Substitution trials on a nanobody against polyketide cyclase

Target, polyketide cyclase from Comamonadaceae: MHTFSTSIDIAQPVERAWSVMIDVDHWHEWTPSITSVRRLGGQPLAVGSRVLIRQPMFPPALWAVSALVPGERFSWVSVAPGLRVTGHHDVVPISGGSRATLGIEIDGLCGGLWARLTRAISERYLGYEAQGLKARAGDGAYRHGGLPRSPHR

Starting nanobody and first template, numbered sequentially along the chain: QVQLQESGGGLVQAGGSLRLSCAASGQTLSRYMVGWFRQAPGKEREFVALILWDGDTTYYADSVQGRFTISRDNAETTVYLQMNSLKPEDTAVYYCAANRYIVLPRPGAFTYWGQGTQVTVSS

Predicted starting complex, target first:
């Protein structure tokens, strides 16, 4: 098993960070490492939901949601012969905001080779996702309790 | 369409060296994962070496590790396989293959193939 992960602190309430994170249909708007997202079923996202994601230099990948705890985390799995990749996404409250953690686990008979081939790209893409999430959560559209500039006078 | 052409094959004595080249007609390989495969008579095509488009990520079959080196030229138009300390069991037709995406190094995963170049290593 091989893992890559990154965390980022966001000066927004956990509810705001979560609302951005769970909105997978719009990830391509703030994640440079995602070309497109296509949900293969209806809303809302739930365990068993399937999502097709295209990223530069990776083959299109079909992800199935394997765990979802509303307001806290979700995980999804993509499988291919000899390869199982799990994506982890969580947010937790911290003093002054929230902390998001994004990670992947790579398993299977070919997991070591896949991890070696993709380490640099995977680390870069996780960085893009973390920074994009922070920027999107802090974008000027205020929804809940936060005070990045002013809620309203 | 990418059309690949191998060159540099031939007859060599055991312990000798050869350098294979792979080029695409009328374009670069700068955005392709490139691999070398080989097929001995009566055997399945097997992976030899690969290089990602970044030029730094390489991977080798255990049977050639430390003896073979895959590389790209500076213009990224040609991929090379330097084969040193050749053994009779390295005798095969060598194929260049390319793919737009990072894939596991299986013959069925690569989209574009050259026609092959014969390498014969005599005792």
């Amino acid at each position: 098993m091989h893992t890559f992960s990154t965390s980022i602190d966001i000066a927004q309430p956990v509810e705001r960070a979560w609302s951005v994170m769970i909105d997978v249909d719009h990830w391509h708007e703030w994640t440079p490492s995602i070309t497109s997202v296509r949900r293969l079923g209806g809303q809302p996202l739930a365990v068993g939901s399937r999502v097709l994601i295209r990223q530069p230099m990776f083959p299109p990948a079909l992800w199935a949601v394997s765990a979802l705890v509303p307001g806290e985390r979700f995980s999804w799995v993509s499988v291919a012969p000899g390869l199982r990749v799990t994506g982890h996404h969580d947010v937790v409250p911290i003093s002054g905001g929230s902390r998001a953690t994004l990670g992947i686990e790579i398993d299977g008979l070919c997991g070591g080779l896949w991890a070696r081939l993709t380490r640099a790209i995977s680390e870069r893409y996780l960085g893009y996702e973390a920074q994009g999430l922070k920027a999107r959560a802090g974008d000027g559209a205020y929804r809940h309790g936060g005070l990045p500039r002013s809620p309203h006078r | 369409q990418v059309q690949l052409q191998e060159s540099g094959g031939g007859l060599v004595q055991a312990g000798g060296s050869l350098r294979l080249s792979c080029a695409a007609s009328g374009q670069t390989l700068s955005r392709y994962m490139v691999g070398w495969f080989r097929q001995a008579p009566g055997k399945e095509r097997e992976f030899v070496a690969l290089i990602l488009w970044d030029g730094d990520t390489t991977y080798y079959a255990d049977s050639v590790q430390g003896r073979f080196t895959i590389s790209r030229d500076n213009a990224e138009t040609t991929v090379y396989l330097q084969m040193n300390s050749l053994k009779p069991e390295d005798t095969a037709v060598y194929y260049c293959a390319a793919n737009r995406y990072i894939v596991l190094p299986r013959p069925g995963a690569f989209t574009y193939w050259g026609q092959g170049t014969q390498v014969t290593v005599s005792s």

All structures and outcomes here were predicted by computation, and none was measured in an experiment.

1. With tyrosine in place of Trp53, valine in place of Leu104 and leucine in place of Arg106, the nanobody was predicted to bind worse than the template. Trp53 in CDR2 had lain against target Met57 and Ile121, whereas tyrosine reached only Met57. In CDR3, the shorter Val104 kept target Cys110 but lost Leu113 and Trp114, and Leu106 found no lasting partner. Reduced hydrophobic contact was a likely cause, and the template stayed unchanged.

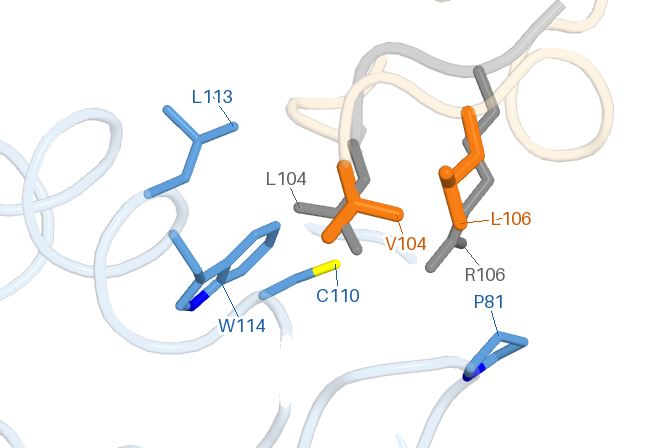
Valine in place of Leu104 and leucine in place of Arg106 near target Pro81, Cys110, Leu113 and Trp114, with old side chains gray, new ones orange and target residues blue. These views use one predicted model apiece and draw its polar contacts as dashes; a bond that most other predictions lack is treated as absent in the text.

2. Glutamine in place of Asp54, leucine in place of Val103 and threonine in place of Arg106 gave stronger predicted binding. Asp54 in CDR2 had made no consistent contact, but the longer, uncharged glutamine rested on target Ile121. In CDR3, position 103 still only grazed the target, and Thr106 lost arginine's faint contacts. The Ile121 contact may have helped, although no substitution was isolated and other contacts shifted too. This design became the template.

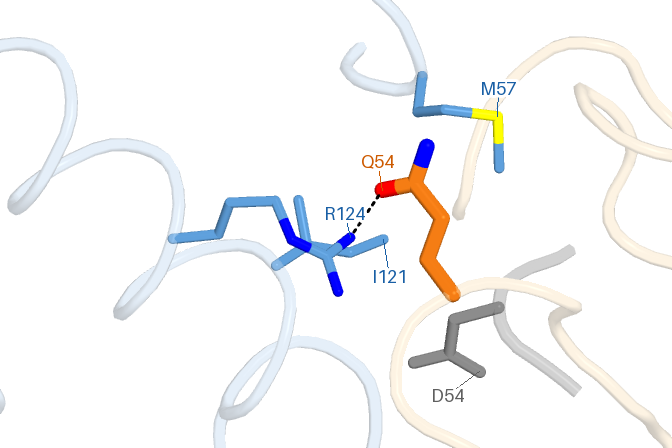
Glutamine in place of Asp54 near target Met57, Ile121 and Arg124, with the old binder overlaid on the new pose.

3. Tryptophan in place of Tyr101, valine in place of Leu103 and arginine in place of Leu104 made predicted binding much weaker. In the template's CDR3, Tyr101 had covered target loop residues Phe58, Pro59 and Pro60, and Leu104 had met target Cys110 and Leu113. The variant could not be placed reliably, so its contacts were unknown. A charge at the nonpolar site of Leu104 was one plausible liability.

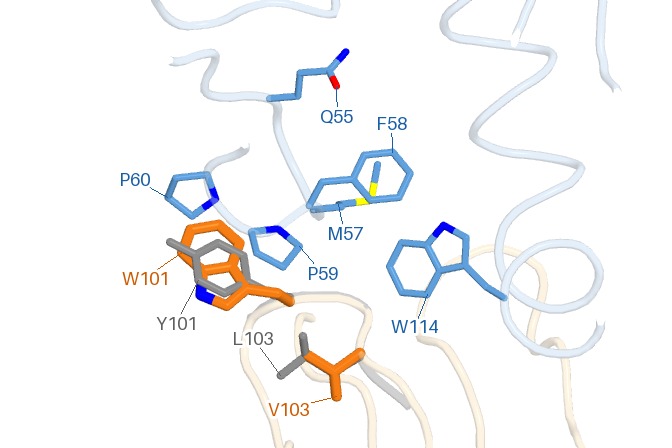
Tryptophan in place of Tyr101 and valine in place of Leu103, beside target Met57, Phe58, Pro59, Pro60 and Trp114.

4. A variant with aspartate in place of Thr57 and methionine in place of Ile102 was predicted to bind far worse. Met102 in CDR3 preserved the backbone hydrogen bond to target Met57 but traded Trp114 for Phe58 and Ile121. In CDR2, Asp57 lost threonine's contact with target Leu117, as did binder Leu50. Poorer packing around that leucine and Trp114 may have outweighed a new hydrogen bond from binder Tyr59 to the Leu117 backbone.

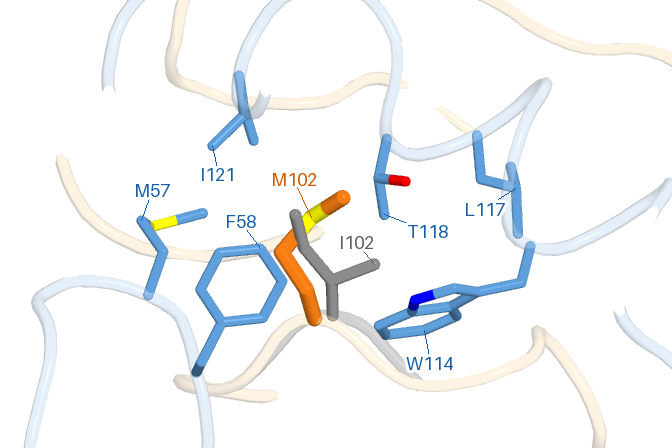
Methionine in place of Ile102, among target Met57, Phe58, Trp114, Leu117, Thr118 and Ile121.

5. This trial put asparagine in place of Tyr32, aspartate in place of Tyr59 and isoleucine in place of Tyr101. Predicted binding was far weaker, and no dependable complex emerged. Tyr32 in CDR1 had only brushed target Met57, but Tyr59 in CDR2 had lain along target helix residues Leu113, Arg116 and Leu117. Putting a carboxylate beside those leucines while removing the ring at binder position 101 could have disturbed both helix and loop contacts.

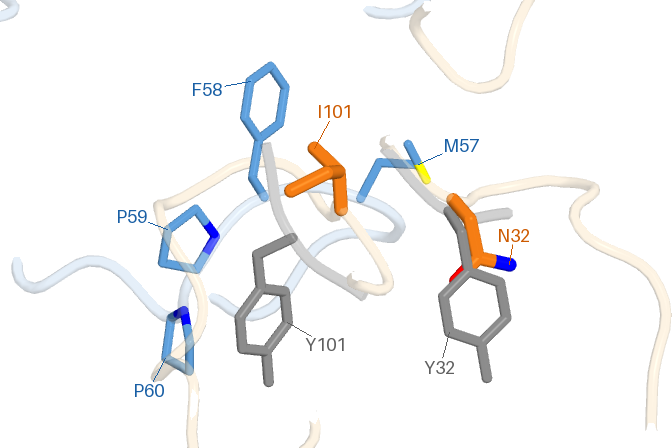
Isoleucine in place of Tyr101 and asparagine in place of Tyr32, overlaid on the earlier pose near target Met57 to Pro60.

6. With aspartate in place of Gln54, serine in place of Thr57 and glycine in place of Tyr101, predicted binding was much weaker. The replaced residues had touched target Ile121, Leu117 and the Phe58 to Pro60 loop, respectively. The variant's position was uncertain, but each substitution shortened or removed a contacting side chain, which probably left too little surface to hold the target.

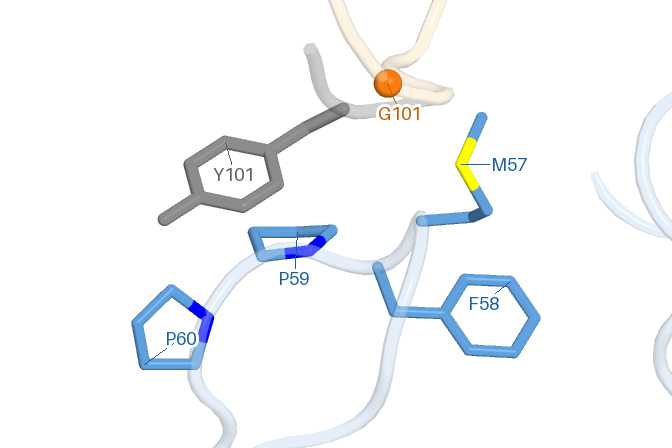
Glycine in place of Tyr101, facing target Met57, Phe58, Pro59 and Pro60.

7. Proline in place of Leu50, arginine in place of Tyr101 and valine in place of Ile102 produced a design predicted to bind far worse. Leu50 had touched target Leu117, Tyr101 the target loop, and Ile102 target Met57, Trp114 and Thr118. No trustworthy arrangement was found for the variant. Proline lacks a backbone amide hydrogen and might have distorted the strand leading into CDR2, though its effect was not separable from the others.

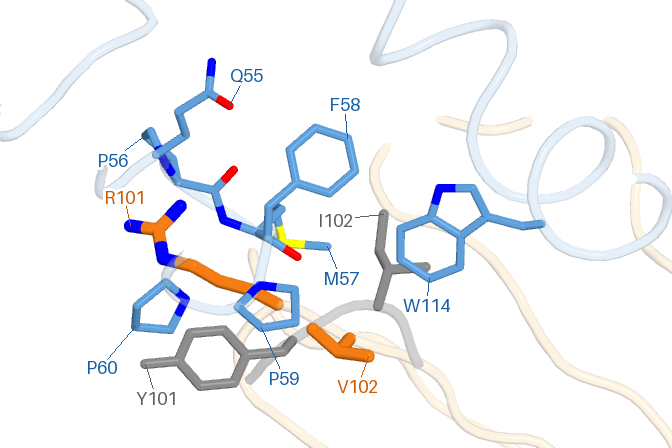
Valine in place of Ile102 and arginine in place of Tyr101, overlaid on the earlier pose near target Gln55 to Pro60 and Trp114.

8. With tyrosine in place of Gly55 and isoleucine in place of Tyr59, both in CDR2, the nanobody was predicted to bind better. Glycine had scarcely reached the target helix, whereas Tyr55 lay across its Ala120, Ile121 and Arg124. Ile59 kept target Arg116 and Leu117 but gave up Leu113. Binder Leu52 and Ile102 gained contact with Leu117, and Ile102 also reached Ile121 as binder Gln54 left it. Broader coverage of the helix plausibly explained the pair's benefit. This design became the template.

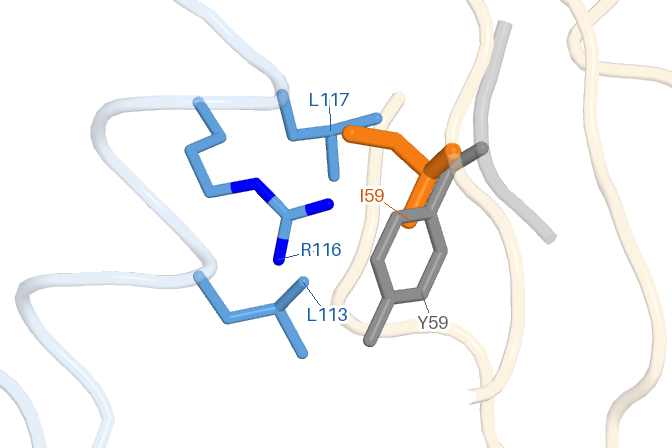
Isoleucine in place of Tyr59, beside target Leu113, Arg116 and Leu117.

9. Phenylalanine in place of Leu52, asparagine in place of Tyr101 and glycine in place of Leu103 left predicted binding far weaker than the new template's. Phe52 met target Met57 instead of Leu117. Asn101 still touched target Phe58 and Pro59, though with a smaller, polar side chain, and Gly103 lost leucine's contact with Pro59. Thinner nonpolar packing and a more flexible CDR3 were both possible causes.

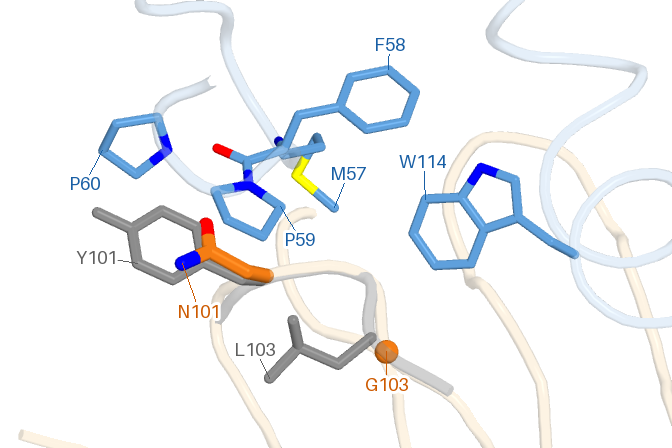
Asparagine in place of Tyr101 and glycine in place of Leu103, near target Met57 to Pro60 and Trp114.

10. The substitutions were valine in place of Thr57 and isoleucine in place of Leu103, and the result was predicted to bind much worse. Thr57 had rested on target Leu117 and Leu103 on target Pro59, but their replacements only skimmed those residues. Since both substitutions roughly preserved size, exact shape or threonine's hydroxyl may have mattered. These modest contact changes did not fully explain so large a loss.

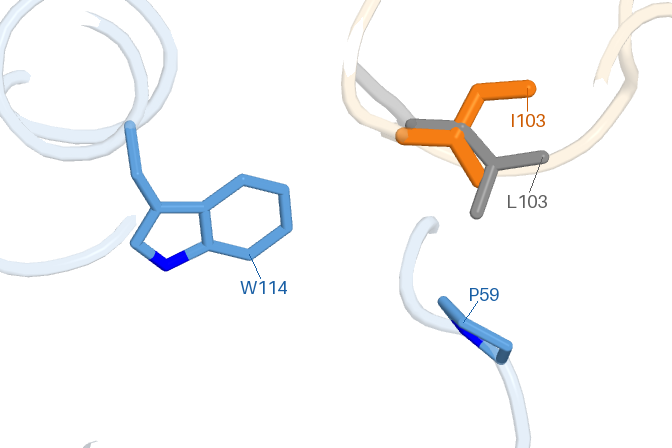
Isoleucine in place of Leu103, near target Pro59 and Trp114.

11. Glutamine in place of Ile59 and histidine in place of Leu103 gave much weaker predicted binding. Ile59 had sat against target Arg116 and Leu117, and Leu103 against target Pro59. The modelled complex was too uncertain to show new contacts. Both substitutions put polar groups where hydrocarbon had met the target, and such groups are costly to bury without hydrogen-bond partners, which may account for the result.

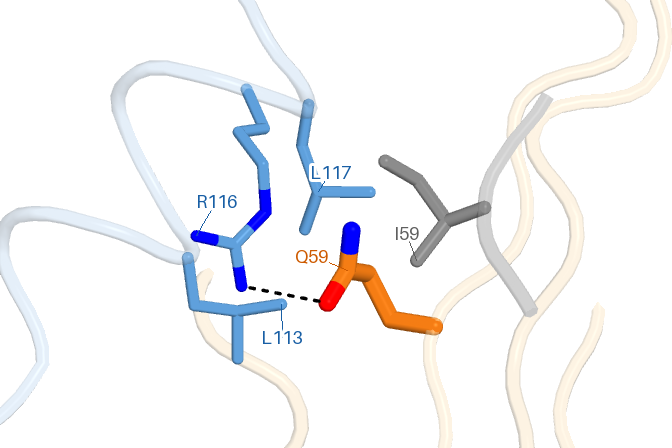
Glutamine in place of Ile59, beside target Leu113, Arg116 and Leu117.

12. Carrying arginine in place of Tyr55, tryptophan in place of Tyr101 and methionine in place of Leu103, the nanobody was predicted to bind worse. Trp101 and Met103 retained their predecessors' contacts with the target loop. Arg55, however, had no stable hold where tyrosine had covered target Ala120, Ile121 and Arg124, and binder Thr57 lost target Leu117. The loss therefore seemed to lie along the helix, perhaps through repulsion between Arg55 and target Arg124.

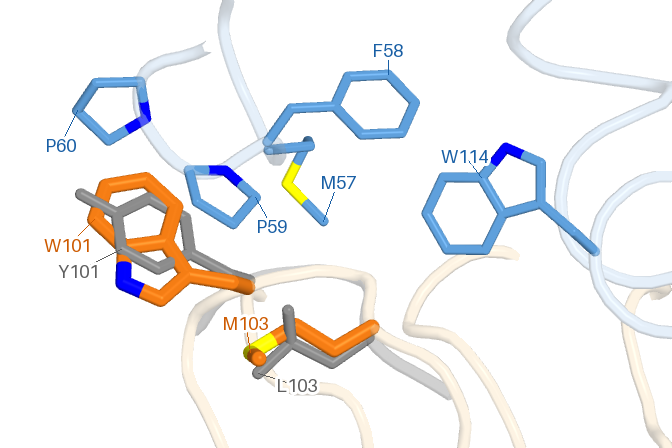
Tryptophan in place of Tyr101 and methionine in place of Leu103, beside target Met57 to Pro60 and Trp114.

13. This trial combined glutamine in place of Ile59 with tryptophan in place of Arg100. Predicted binding was far weaker, with no reliable placement on the target. Arg100 in CDR3 had only grazed target Met57, while Ile59 had engaged target Arg116 and Leu117. The resemblance to trial 11 suggested that glutamine suited this helix contact poorly, although it had a companion substitution each time.

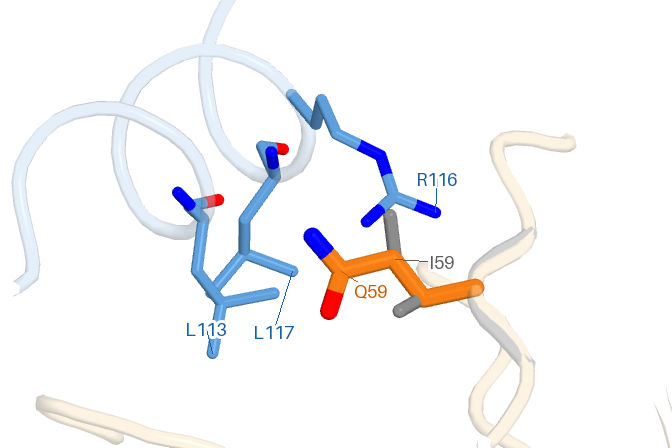
Glutamine in place of Ile59, overlaid on the earlier pose near target Leu113, Arg116 and Leu117.

14. A design with isoleucine in place of Tyr55, isoleucine in place of Arg100 and tryptophan in place of Tyr101 was predicted to bind far worse. Its contacts could not be established. Trp101 had maintained contact with target Phe58 and Pro59 in trial 12, so the isoleucines were the likelier liabilities. One removed the broad ring on the target helix, and the other might have altered the shape of CDR3.

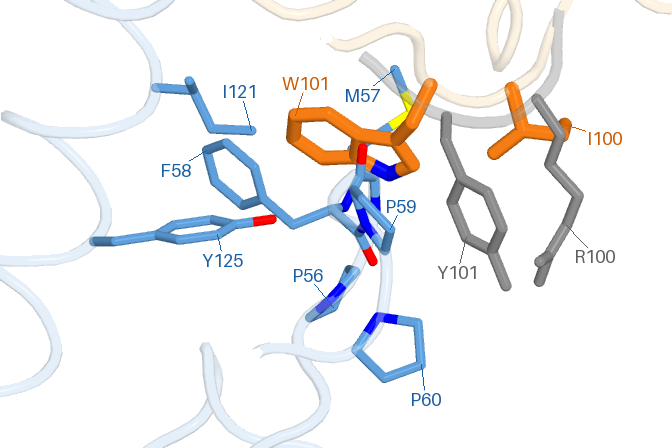
Tryptophan in place of Tyr101 and isoleucine in place of Arg100, overlaid on the earlier pose near target Pro56 to Pro60, Ile121 and Tyr125.

15. Tyrosine in place of Leu50, isoleucine in place of Thr57 and lysine in place of Leu104 made predicted binding much weaker. In the template, Leu50 and Thr57 both met target Leu117, and Leu104 nestled among target Leu83, Cys110, Leu113 and Trp114. Crowding near Leu117 and a charge in that hydrophobic patch were reasonable explanations, but the variant yielded no credible complex to check them against.

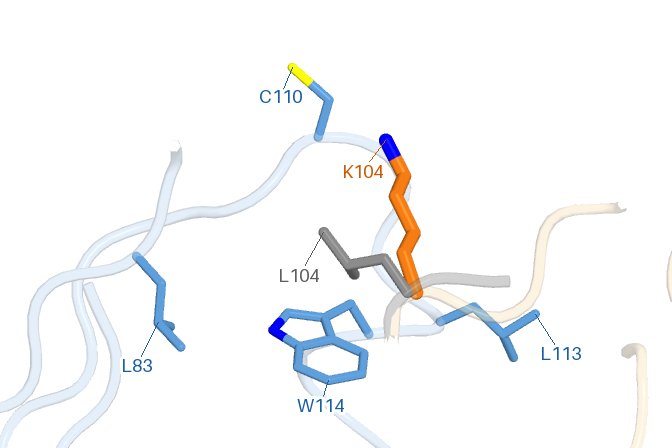
Lysine in place of Leu104, among target Leu83, Cys110, Leu113 and Trp114.

16. With arginine in place of Tyr101, valine in place of Ile102 and glutamate in place of Leu103, predicted binding was weaker. Arg101 touched target Met57 and Pro60 instead of Phe58 and Pro59. Val102 kept the backbone hydrogen bond and gained target Phe58 but lost Ile121, while Glu103 stayed on Pro59. Charged side chains probably matched this nonpolar loop less well. Arg101 and Val102 had also appeared in trial 7, so the defined complex here cast suspicion on that trial's proline, though the backgrounds differed.

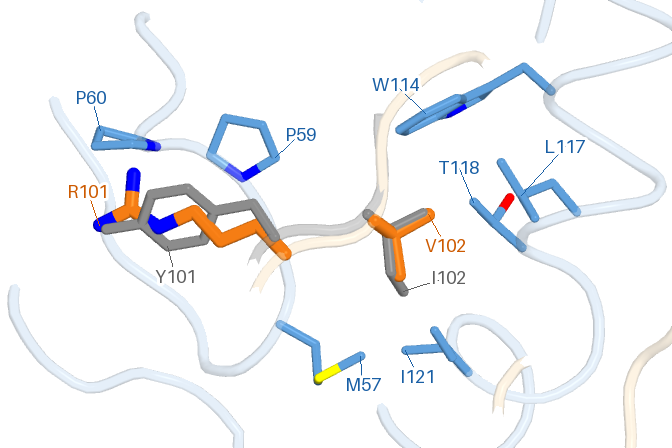
Valine in place of Ile102 and arginine in place of Tyr101, near target Met57, Pro59, Pro60, Trp114, Leu117 and Ile121.

17. Given arginine in place of Tyr32 and phenylalanine in place of Leu104, the nanobody was predicted to bind much worse, and its position on the target was unresolved. Phenylalanine preserved hydrophobicity, but its rigid ring may not have fitted among target Leu83, Cys110, Leu113 and Trp114. Tyr32 had made only glancing contact with target Met57, yet an indirect effect of arginine on the binder's loops remained possible.

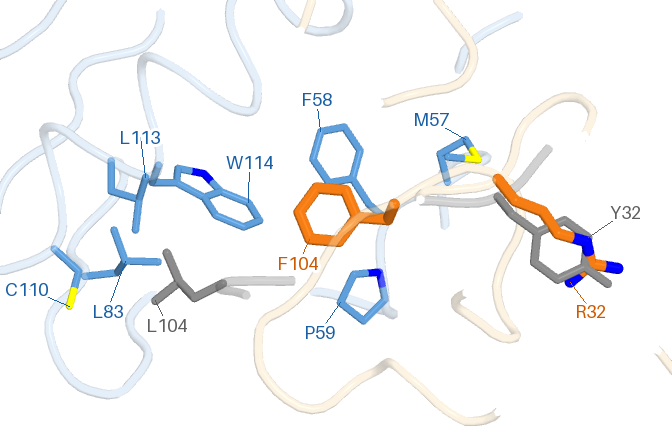
Phenylalanine in place of Leu104 and arginine in place of Tyr32, overlaid on the earlier pose near target Met57, Leu83, Cys110, Leu113 and Trp114.

The best design overall was the template from trial 8, which had a confidently modelled interface and was predicted to bind better than the starting nanobody. It carried Gln54, Leu103 and Thr106 from trial 2, together with Tyr55 and Ile59.

Final sequence: QVQLQESGGGLVQAGGSLRLSCAASGQTLSRYMVGWFRQAPGKEREFVALILWQYDTTIYADSVQGRFTISRDNAETTVYLQMNSLKPEDTAVYYCAANRYILLPTPGAFTYWGQGTQVTVSS

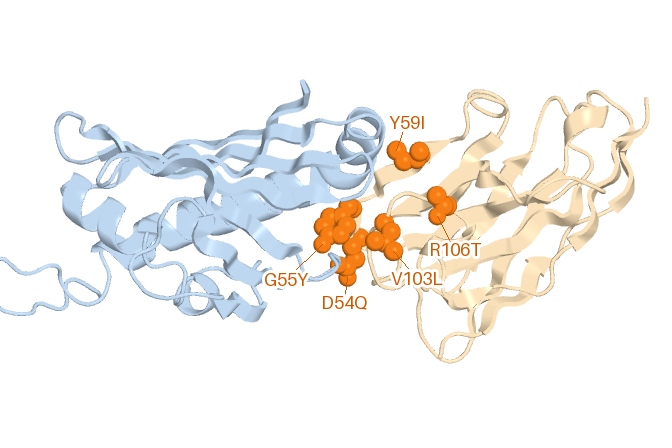
The whole final complex, with the target pale blue, the binder pale orange and side chains that differ from the start shown as orange spheres.

The predictions favored a closely fitted, largely nonpolar binder surface spanning the target's helical stretch from Leu113 to Arg124 and its loop around Met57 to Pro59. Because substitutions always came in groups, the preference at each position was an inference. In CDR2, the favored arrangement surrounded target Leu117 with Leu50, Leu52, a small threonine at 57 and a hydrophobic isoleucine at 59, while a tyrosine ring at 55 extended across target Ala120, Ile121 and Arg124. In CDR3, it placed an aromatic Tyr101 on target Phe58 and Pro59, with Leu103 also on Pro59. Ile102 bridged loop and helix, bonding through its backbone to target Met57 and reaching Trp114, Leu117 and Ile121 with its side chain. A leucine at 104 filled the patch formed by target Leu83, Cys110, Leu113 and Trp114, with binder Pro105 alongside.

The predictions disfavored designs with charges at binder positions 55, 57, 59, 101, 103 or 104, glutamine at 59, proline at 50, or glycine replacing a contacting side chain. Hydrophobicity alone was not enough, since variants with valine or phenylalanine at 104, or valine or isoleucine at 57, were also predicted to bind worse. The favored designs instead added uncharged contacts along the helix from positions that had contributed little, while keeping Tyr101, Ile102 and Leu104 intact.